Computational notebook: a nanobody against a MarR-family transcriptional regulator from Brevundimonas

The surface covered by the binder is a compact patch where helices, strands and a connecting loop of the target come together. The loop offers exposed backbone and a phenylalanine, the helices offer a serine, a glutamate and two small alanines, and the strands add a leucine and a valine. The target is a DNA-binding transcriptional regulator of the MarR family from Brevundimonas, and the sequence used here may be only one domain of it. The binder is a nanobody, a single antibody domain that reaches its target mainly through three loops, CDR1, CDR2 and CDR3. The structures and the outcomes below are both a computed model's opinion of the interface; nothing here has been measured in a laboratory.

Target sequence: MAYDATTGAAPRRSRRRNALLEALELFRAADPNVRLSTVLAFLYLCENEGFCISELAAASGMTLATASRASRSLIAPGAPGALAPALGLAELRPLGKVRALHLSPAGRDLRDRLDATIVQATTII

Starting nanobody sequence: QVQLVESGGGSVQAGGSLRLSCAASGYTFRTIYRGWFRQAPGKEREGVAALRMHIEIPYYADSVKGRFTVSLDNAKNTVYLQMNSLKPEDTALYYCAASSHGREPRLQPEDYDYWGQGTQVTVSA

Computed backbone of the complex, before any changes:
Amino acid sequence: MAYDATTGAAPRRSRRRNALLEALELFRAADPNVRLSTVLAFLYLCENEGFCISELAAASGMTLATASRASRSLIAPGAPGALAPALGLAELRPLGKVRALHLSPAGRDLRDRLDATIVQATTII
Amino acid sequence: QVQLVESGGGSVQAGGSLRLSCAASGYTFRTIYRGWFRQAPGKEREGVAALRMHIEIPYYADSVKGRFTVSLDNAKNTVYLQMNSLKPEDTALYYCAASSHGREPRLQPEDYDYWGQGTQVTVSA
Repeated sequence: MAYDATTGAAPRRSRRRNALLEALELFRAADPNVRLSTVLAFLYLCENEGFCISELAAASGMTLATASRASRSLIAPGAPGALAPALGLAELRPLGKVRALHLSPAGRDLRDRLDATIVQATTII
Repeated sequence: QVQLVESGGGSVQAGGSLRLSCAASGYTFRTIYRGWFRQAPGKEREGVAALRMHIEIPYYADSVKGRFTVSLDNAKNTVYLQMNSLKPEDTALYYCAASSHGREPRLQPEDYDYWGQGTQVTVSA
């Protein structure tokens, strides 16, 4: 059994790729000890660019404290409030009295790699 | 689950005013947007106004700007639509909707997760 790297046109006889595993490995490459809440916060951010931390909490069902910690783990190392190891996948930008989360260039790159992983998947789990 | 109940509909002459209410109950802490939509006979459901709840930013369809105002009573989990200078073309069944994701659904009905039963507004010439 052989794969065509561009299309997967070769016959698929068995479970070859686990899209969920591959996606989680991308996060683990960024931080071997990444918390599930940080992974979820990033994924919610990918769908909800521009929301504030309280909106992240609402959308995800996290407590405000958990959403805050996850957000601080996503921003750039050394940014005000960053929680090490800060992944540099998000940026905080002013939005009136609050700050809104946006994807950084690195965050956008990770989003695109995650999307490619899902689109090319032959198996989700 | 989130339950939405509209009230305040009725009949009024052109130039008159009505105030619609949308009371929310249930699992409301996860909702981010509350929207008002309307559907006239033979027409598609269209967005009228919306409120980004956590930062209280309103959005309006061009056809209602300056005449309609959306507001929030957070203590009652209730959003209002104040409709002034009503015109016959405002006649429709008015729906309240809520969204739990932070992606800016604004006035796009397909991006709303929860819907009320609707309240009729009739504006006579």

Residues are numbered sequentially along each chain, so the nanobody numbers do not follow an antibody numbering scheme.

In the starting model, CDR1 places Arg30 and Ile32 of the binder over the target's helices. Arg30 hydrogen-bonds to the backbone of target Ala58 and Ala59 and also contacts Gly61, while Ile32 rests against Glu55, Ala58 and Ala59. In CDR2, binder Arg52 forms a salt bridge with target Glu55 and a hydrogen bond to the backbone of Gly50. His54 hydrogen-bonds to Ser54 and contacts Glu55, and Ile55 lies against Leu95. In CDR3, the backbones of binder Gly102 and Arg103 hydrogen-bond to target Asn48.

The first variant carries Ser100Leu, in CDR3. Ser100 makes only a slight contact with target Ala59. The change is predicted to be tolerated, with no clear shift in either direction, and the starting design remains the best design so far. Leu100 keeps the same slight contact, while Arg30 loses Gly61 and Ile32 loses Ala59. The larger greasy side chain probably gains little because it finds no substantial surface to cover.

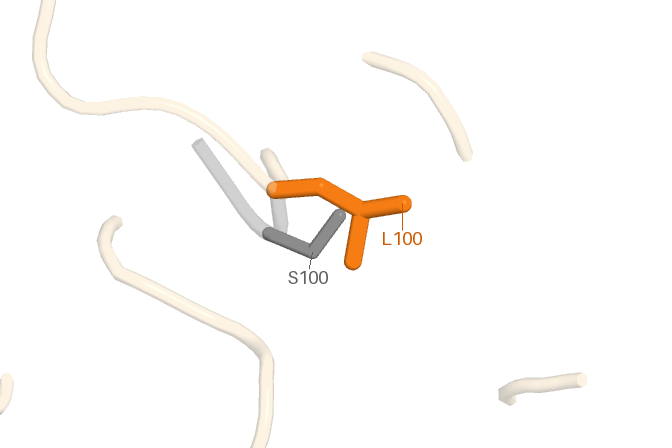
Ser100Leu in close-up, with the old side chain in gray and the new one in orange; no target residue, which would be blue, is close enough to be drawn. Each close-up shows one of several predicted models, with close polar atoms joined by dashes; the text goes by what most predictions agree on, which may be fewer bonds.

The next variant combines Arg52Asn in CDR2 with His101Leu in CDR3. Arg52 holds the salt bridge to target Glu55 and the bond to the Gly50 backbone; His101 only brushes Asn48 and Ala59. Predicted affinity is far lower, and the pair is not carried forward. The model no longer places the binder with confidence, so new contacts cannot be read. Asparagine has no charge to pair with Glu55, which may account for much of the loss, but the two changes are not separated here.

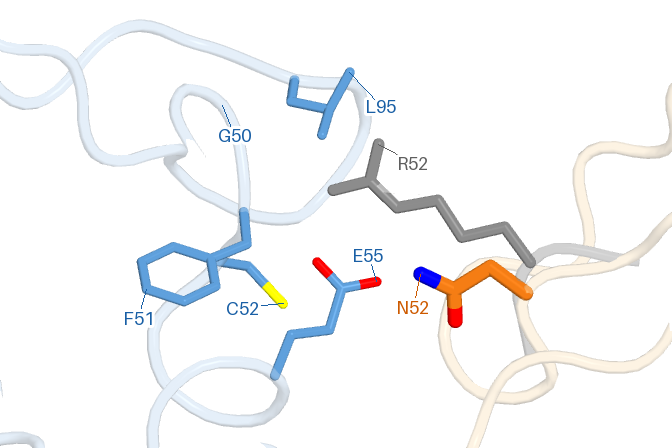
Arg52Asn, laid onto the earlier design's pose, with target residues Gly50, Phe51, Cys52, Glu55 and Leu95.

Position 100 comes up again with Ser100Ile, made on the unchanged starting design. The old serine still has just its light touch on target Ala59. In silico, this variant performs about as well as its parent, and the parent is kept. Ile100 lightly touches both Asn48 and Ala59, while Arg30 again loses its contact with Gly61. As with leucine, the added hydrophobic bulk probably has too little target surface against it to matter.

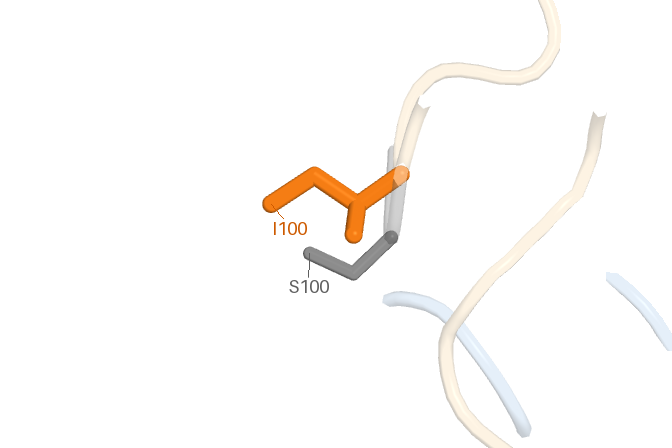
Ser100Ile in close-up; no target residue is near enough to be drawn.

Two neighbouring CDR3 changes come together in the following variant: His101Arg and Gly102Val. His101 grazes target Asn48 and Ala59, and Gly102 contributes a backbone hydrogen bond to Asn48. The variant outperforms its parent in silico and becomes the best design so far. Val102 keeps the backbone bond and adds side-chain contacts with Asn48, Gly50 and Phe51, while Arg101 touches Asn48 lightly. The backbone of Ser100 also gains a hydrogen bond to Asn48. In exchange, Arg30 loses Gly61 and Ile32 loses Ala59. A likely contributor is the hydrophobic side chain that valine supplies where glycine has none, though the pair was tried only together.

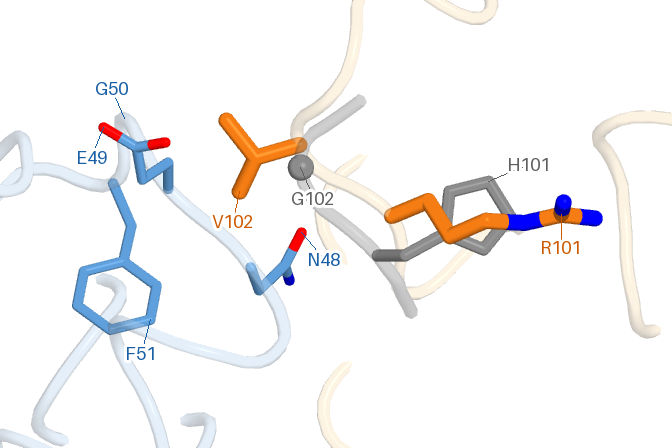
Gly102Val and His101Arg, with the old binder laid onto the new pose and target residues Asn48, Glu49, Gly50 and Phe51 drawn.

In CDR1, the next change is Ile32Arg. In the current best design, Ile32 lies against target Glu55. The predicted effect is strongly negative, and isoleucine stays. No confident placement of the binder remains, so the arginine cannot be assigned any contacts. Arginine's charge is opposite to that of Glu55, yet this does not rescue the variant; the position probably depends on an uncharged, hydrophobic side chain.

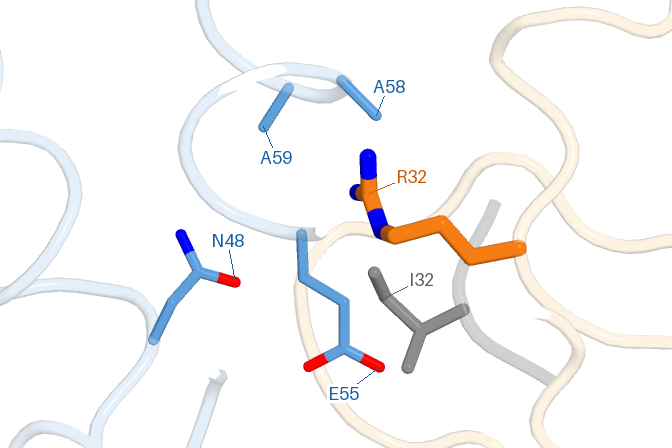
Ile32Arg, with target residues Asn48, Glu55, Ala58 and Ala59.

Pro105Ser lies further along CDR3, at a position with no lasting contact to the target. This variant ranks better than its parent and is carried forward as the best design so far. Ser105 makes no lasting contact either, so the interface does not explain the gain. An effect on the loop itself is possible, but the contacts do not show one.

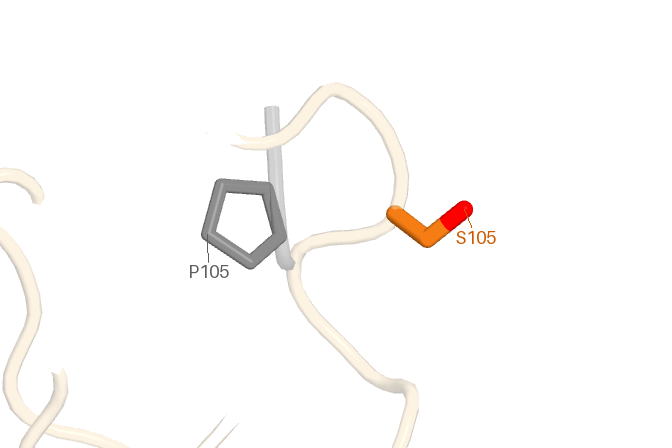
Pro105Ser, with the old binder laid onto the new pose; no target residue is close enough to be drawn.

The valine at position 102 is then replaced: Val102Met. Val102 combines its backbone bond to target Asn48 with side-chain contacts to Asn48, Gly50 and Phe51. The change is predicted to be severely damaging, and valine is retained. Met102 keeps the backbone bond and the contacts with Asn48 and Phe51, but not the one with Gly50. Elsewhere, Phe29 comes away from Ala58 and the Ser100 backbone loses its bond to Asn48. Methionine is also hydrophobic, so greasiness alone is not enough here; its longer, more flexible side chain may suit this spot less well than compact valine.

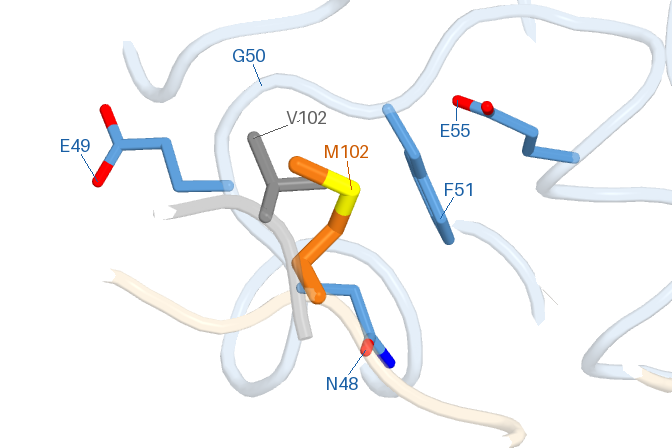
Val102Met, with target residues Asn48, Glu49, Gly50, Phe51 and Glu55.

Two CDR2 changes follow in one variant, Arg52Ile and Ile57Leu. Arg52 still bridges to target Glu55 and bonds to the Gly50 backbone, whereas Ile57 has no lasting contact. The variant ranks far worse, and both original residues remain. Once more the model gives no dependable placement. Isoleucine cannot replace arginine's positive charge beside Glu55, a plausible cause of the loss, although the contribution of Ile57Leu is not isolated.

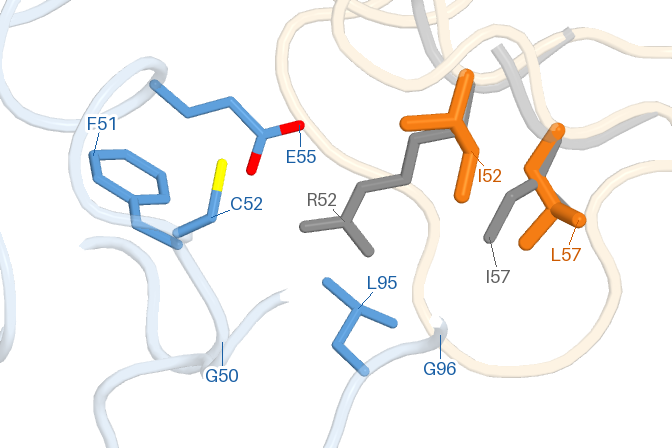
Arg52Ile and Ile57Leu, laid onto the earlier design's pose, with target residues Gly50, Phe51, Cys52, Glu55, Leu95 and Gly96.

Ile55Val is a smaller change in the same loop. Ile55 lies against Leu95 and Val98 on the target's strands. Predicted affinity is essentially unchanged, so the best design so far keeps its isoleucine. Val55 retains Leu95 but gives up Val98, while binder Arg52 and Ile57 each gain a contact with Leu95. Valine is shorter but still hydrophobic, which probably explains why it is accepted beside these two greasy residues.

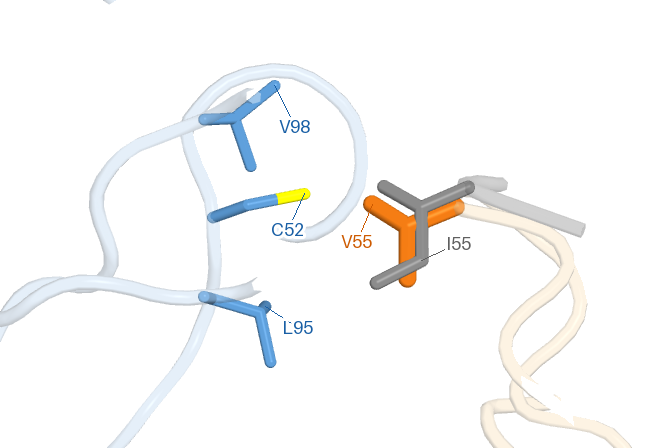
Ile55Val, with target residues Cys52, Leu95 and Val98.

Arg106Pro returns to the outer part of CDR3. Arg106 has no lasting contact with the target. The change is predicted to be advantageous, and the variant becomes the best design so far. Pro106 also stays clear of the target. Proline generally restricts a backbone's freedom, which might help the loop, but the recorded contacts leave the improvement unexplained.

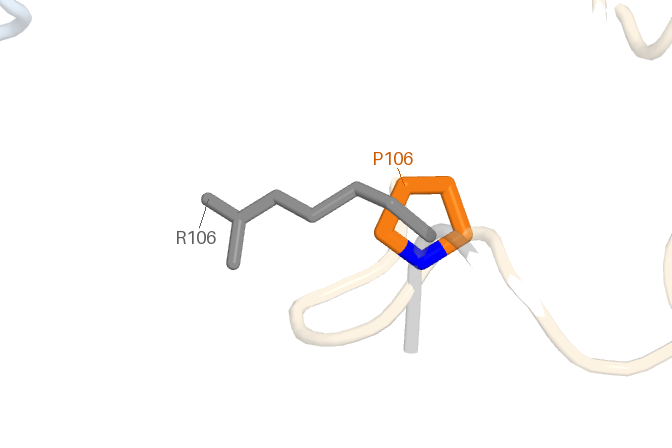
Arg106Pro in close-up; no target residue lies close enough to be drawn.

Tyr27Gln and Phe29Lys enter CDR1 together. Tyr27 makes no lasting contact, while Phe29 lies against target Ala58. The predicted effect is positive, and this pair is carried forward in a new best design so far. Gln27 remains out of contact, and Lys29 only grazes Ala58. The interface therefore loses a contact while the prediction improves. Both new side chains are more polar, which may suit a lightly covered edge, but neither change can be credited alone.

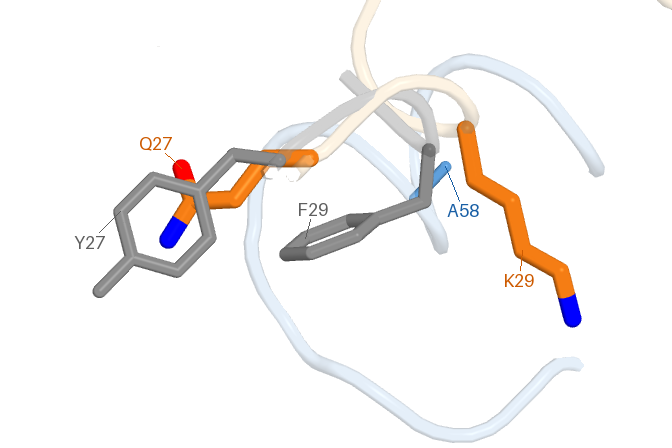
Phe29Lys and Tyr27Gln, with target residue Ala58.

The next variant pairs Ile32Lys in CDR1 with His54Ile in CDR2. Ile32 rests against target Glu55; His54 hydrogen-bonds to Ser54 and contacts both Ser54 and Glu55. Together the changes are predicted to be highly damaging, and neither is kept. The binder has no confident placement. One exchange puts a charge where a hydrophobic side chain sat, and the other removes a polar group beside Ser54. Either could contribute, and this variant does not divide the blame.

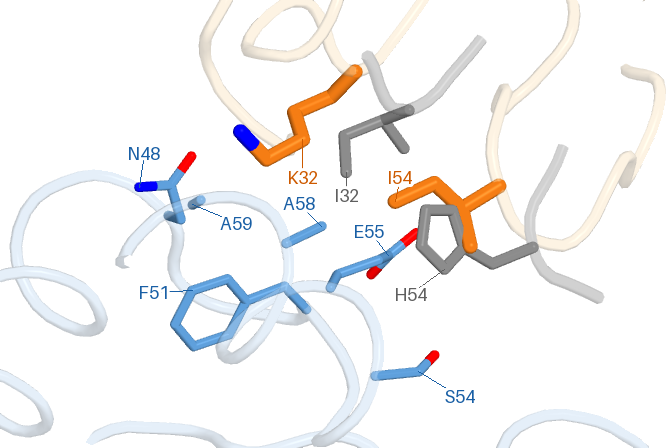
His54Ile and Ile32Lys, with target residues Asn48, Phe51, Ser54, Glu55, Ala58 and Ala59.

His54Lys tests position 54 by itself. The histidine has the same role as before, bonded to target Ser54 and touching Glu55. The variant underperforms its parent by a wide margin in silico, and histidine stays. Lys54 still contacts Glu55, but the hydrogen bond and the contact with Ser54 are gone. A positive charge near the glutamate is evidently not a sufficient substitute in the model; the lost Ser54 interaction is the likelier reason.

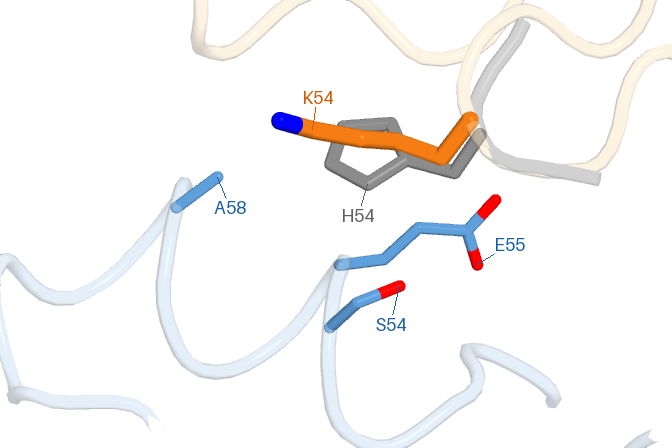
His54Lys, with target residues Ser54, Glu55 and Ala58.

Arg101Lys alters a CDR3 residue that touches target Asn48 only lightly. The prediction barely distinguishes the variant from its parent, and arginine is kept. Lys101 makes the same light contact. Both side chains are long and positively charged, so a similar result is unsurprising.

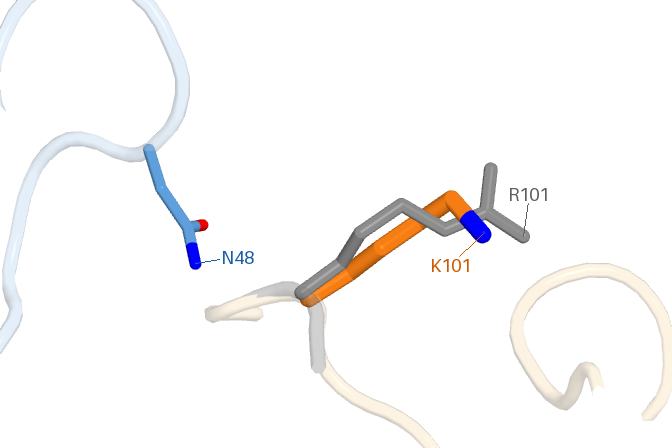
Arg101Lys, with target residue Asn48.

Arg30Ser changes a CDR1 residue that, in the current best design, only skims target Ala58 and Ala59. The change is predicted to be neutral, and the best design so far stands. Ser30 keeps both light contacts. The arginine's length and charge therefore seem to add little at this stage.

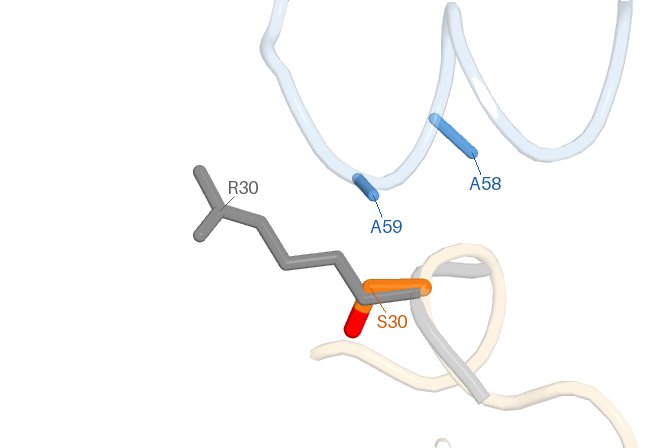
Arg30Ser, with target residues Ala58 and Ala59.

The overall best is the design carrying Tyr27Gln, Phe29Lys, His101Arg, Gly102Val, Pro105Ser and Arg106Pro. It is predicted to be far better than the starting nanobody, and its modelled interface is confident.

Best nanobody sequence: QVQLVESGGGSVQAGGSLRLSCAASGQTKRTIYRGWFRQAPGKEREGVAALRMHIEIPYYADSVKGRFTVSLDNAKNTVYLQMNSLKPEDTALYYCAASSRVRESPLQPEDYDYWGQGTQVTVSA

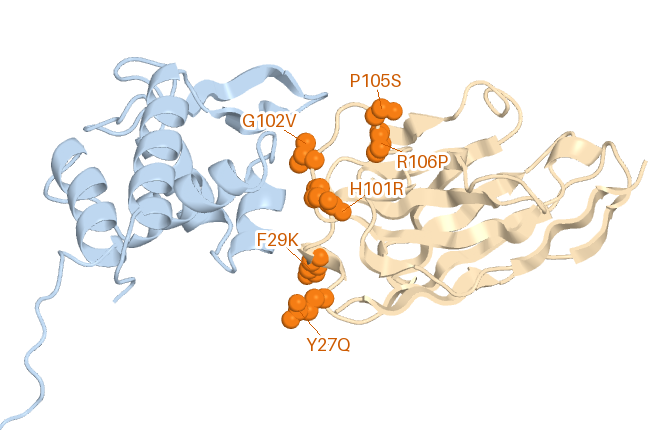
The whole complex, with the target in pale blue, the binder in pale orange, and the side chains that differ from the start shown as orange spheres.

What this target wants, as far as the predictions go, is a binder anchored around Glu55, Ser54 and the Asn48 to Phe51 loop. At position 32 they favor hydrophobic isoleucine: arginine alone fails, and lysine fails in a pair. At position 52 they favor arginine, which can pair with Glu55 and bond to the Gly50 backbone; asparagine and isoleucine both fail, though each came with a second change. Position 54 favors histidine with its Ser54 bond, and lysine is a poor replacement even though it still reaches Glu55. Position 55 needs a hydrophobic side chain against Leu95, and isoleucine and valine serve about equally.

In CDR3, position 102 favors compact valine over methionine, while valine's advantage over glycine was seen only alongside His101Arg. Arginine and lysine are interchangeable at 101, and serine can replace arginine at 30. Position 100 accepted leucine and isoleucine in the starting design, but neither was retried after its backbone bond to Asn48 appeared. The gains from Pro105Ser, Arg106Pro and the Tyr27Gln and Phe29Lys pair show that useful changes need not add contacts, though their causes remain open. The predictions advise against placing a charge at 32, giving up the arginine at 52 or the histidine at 54, and assuming that a larger hydrophobic side chain will always do better.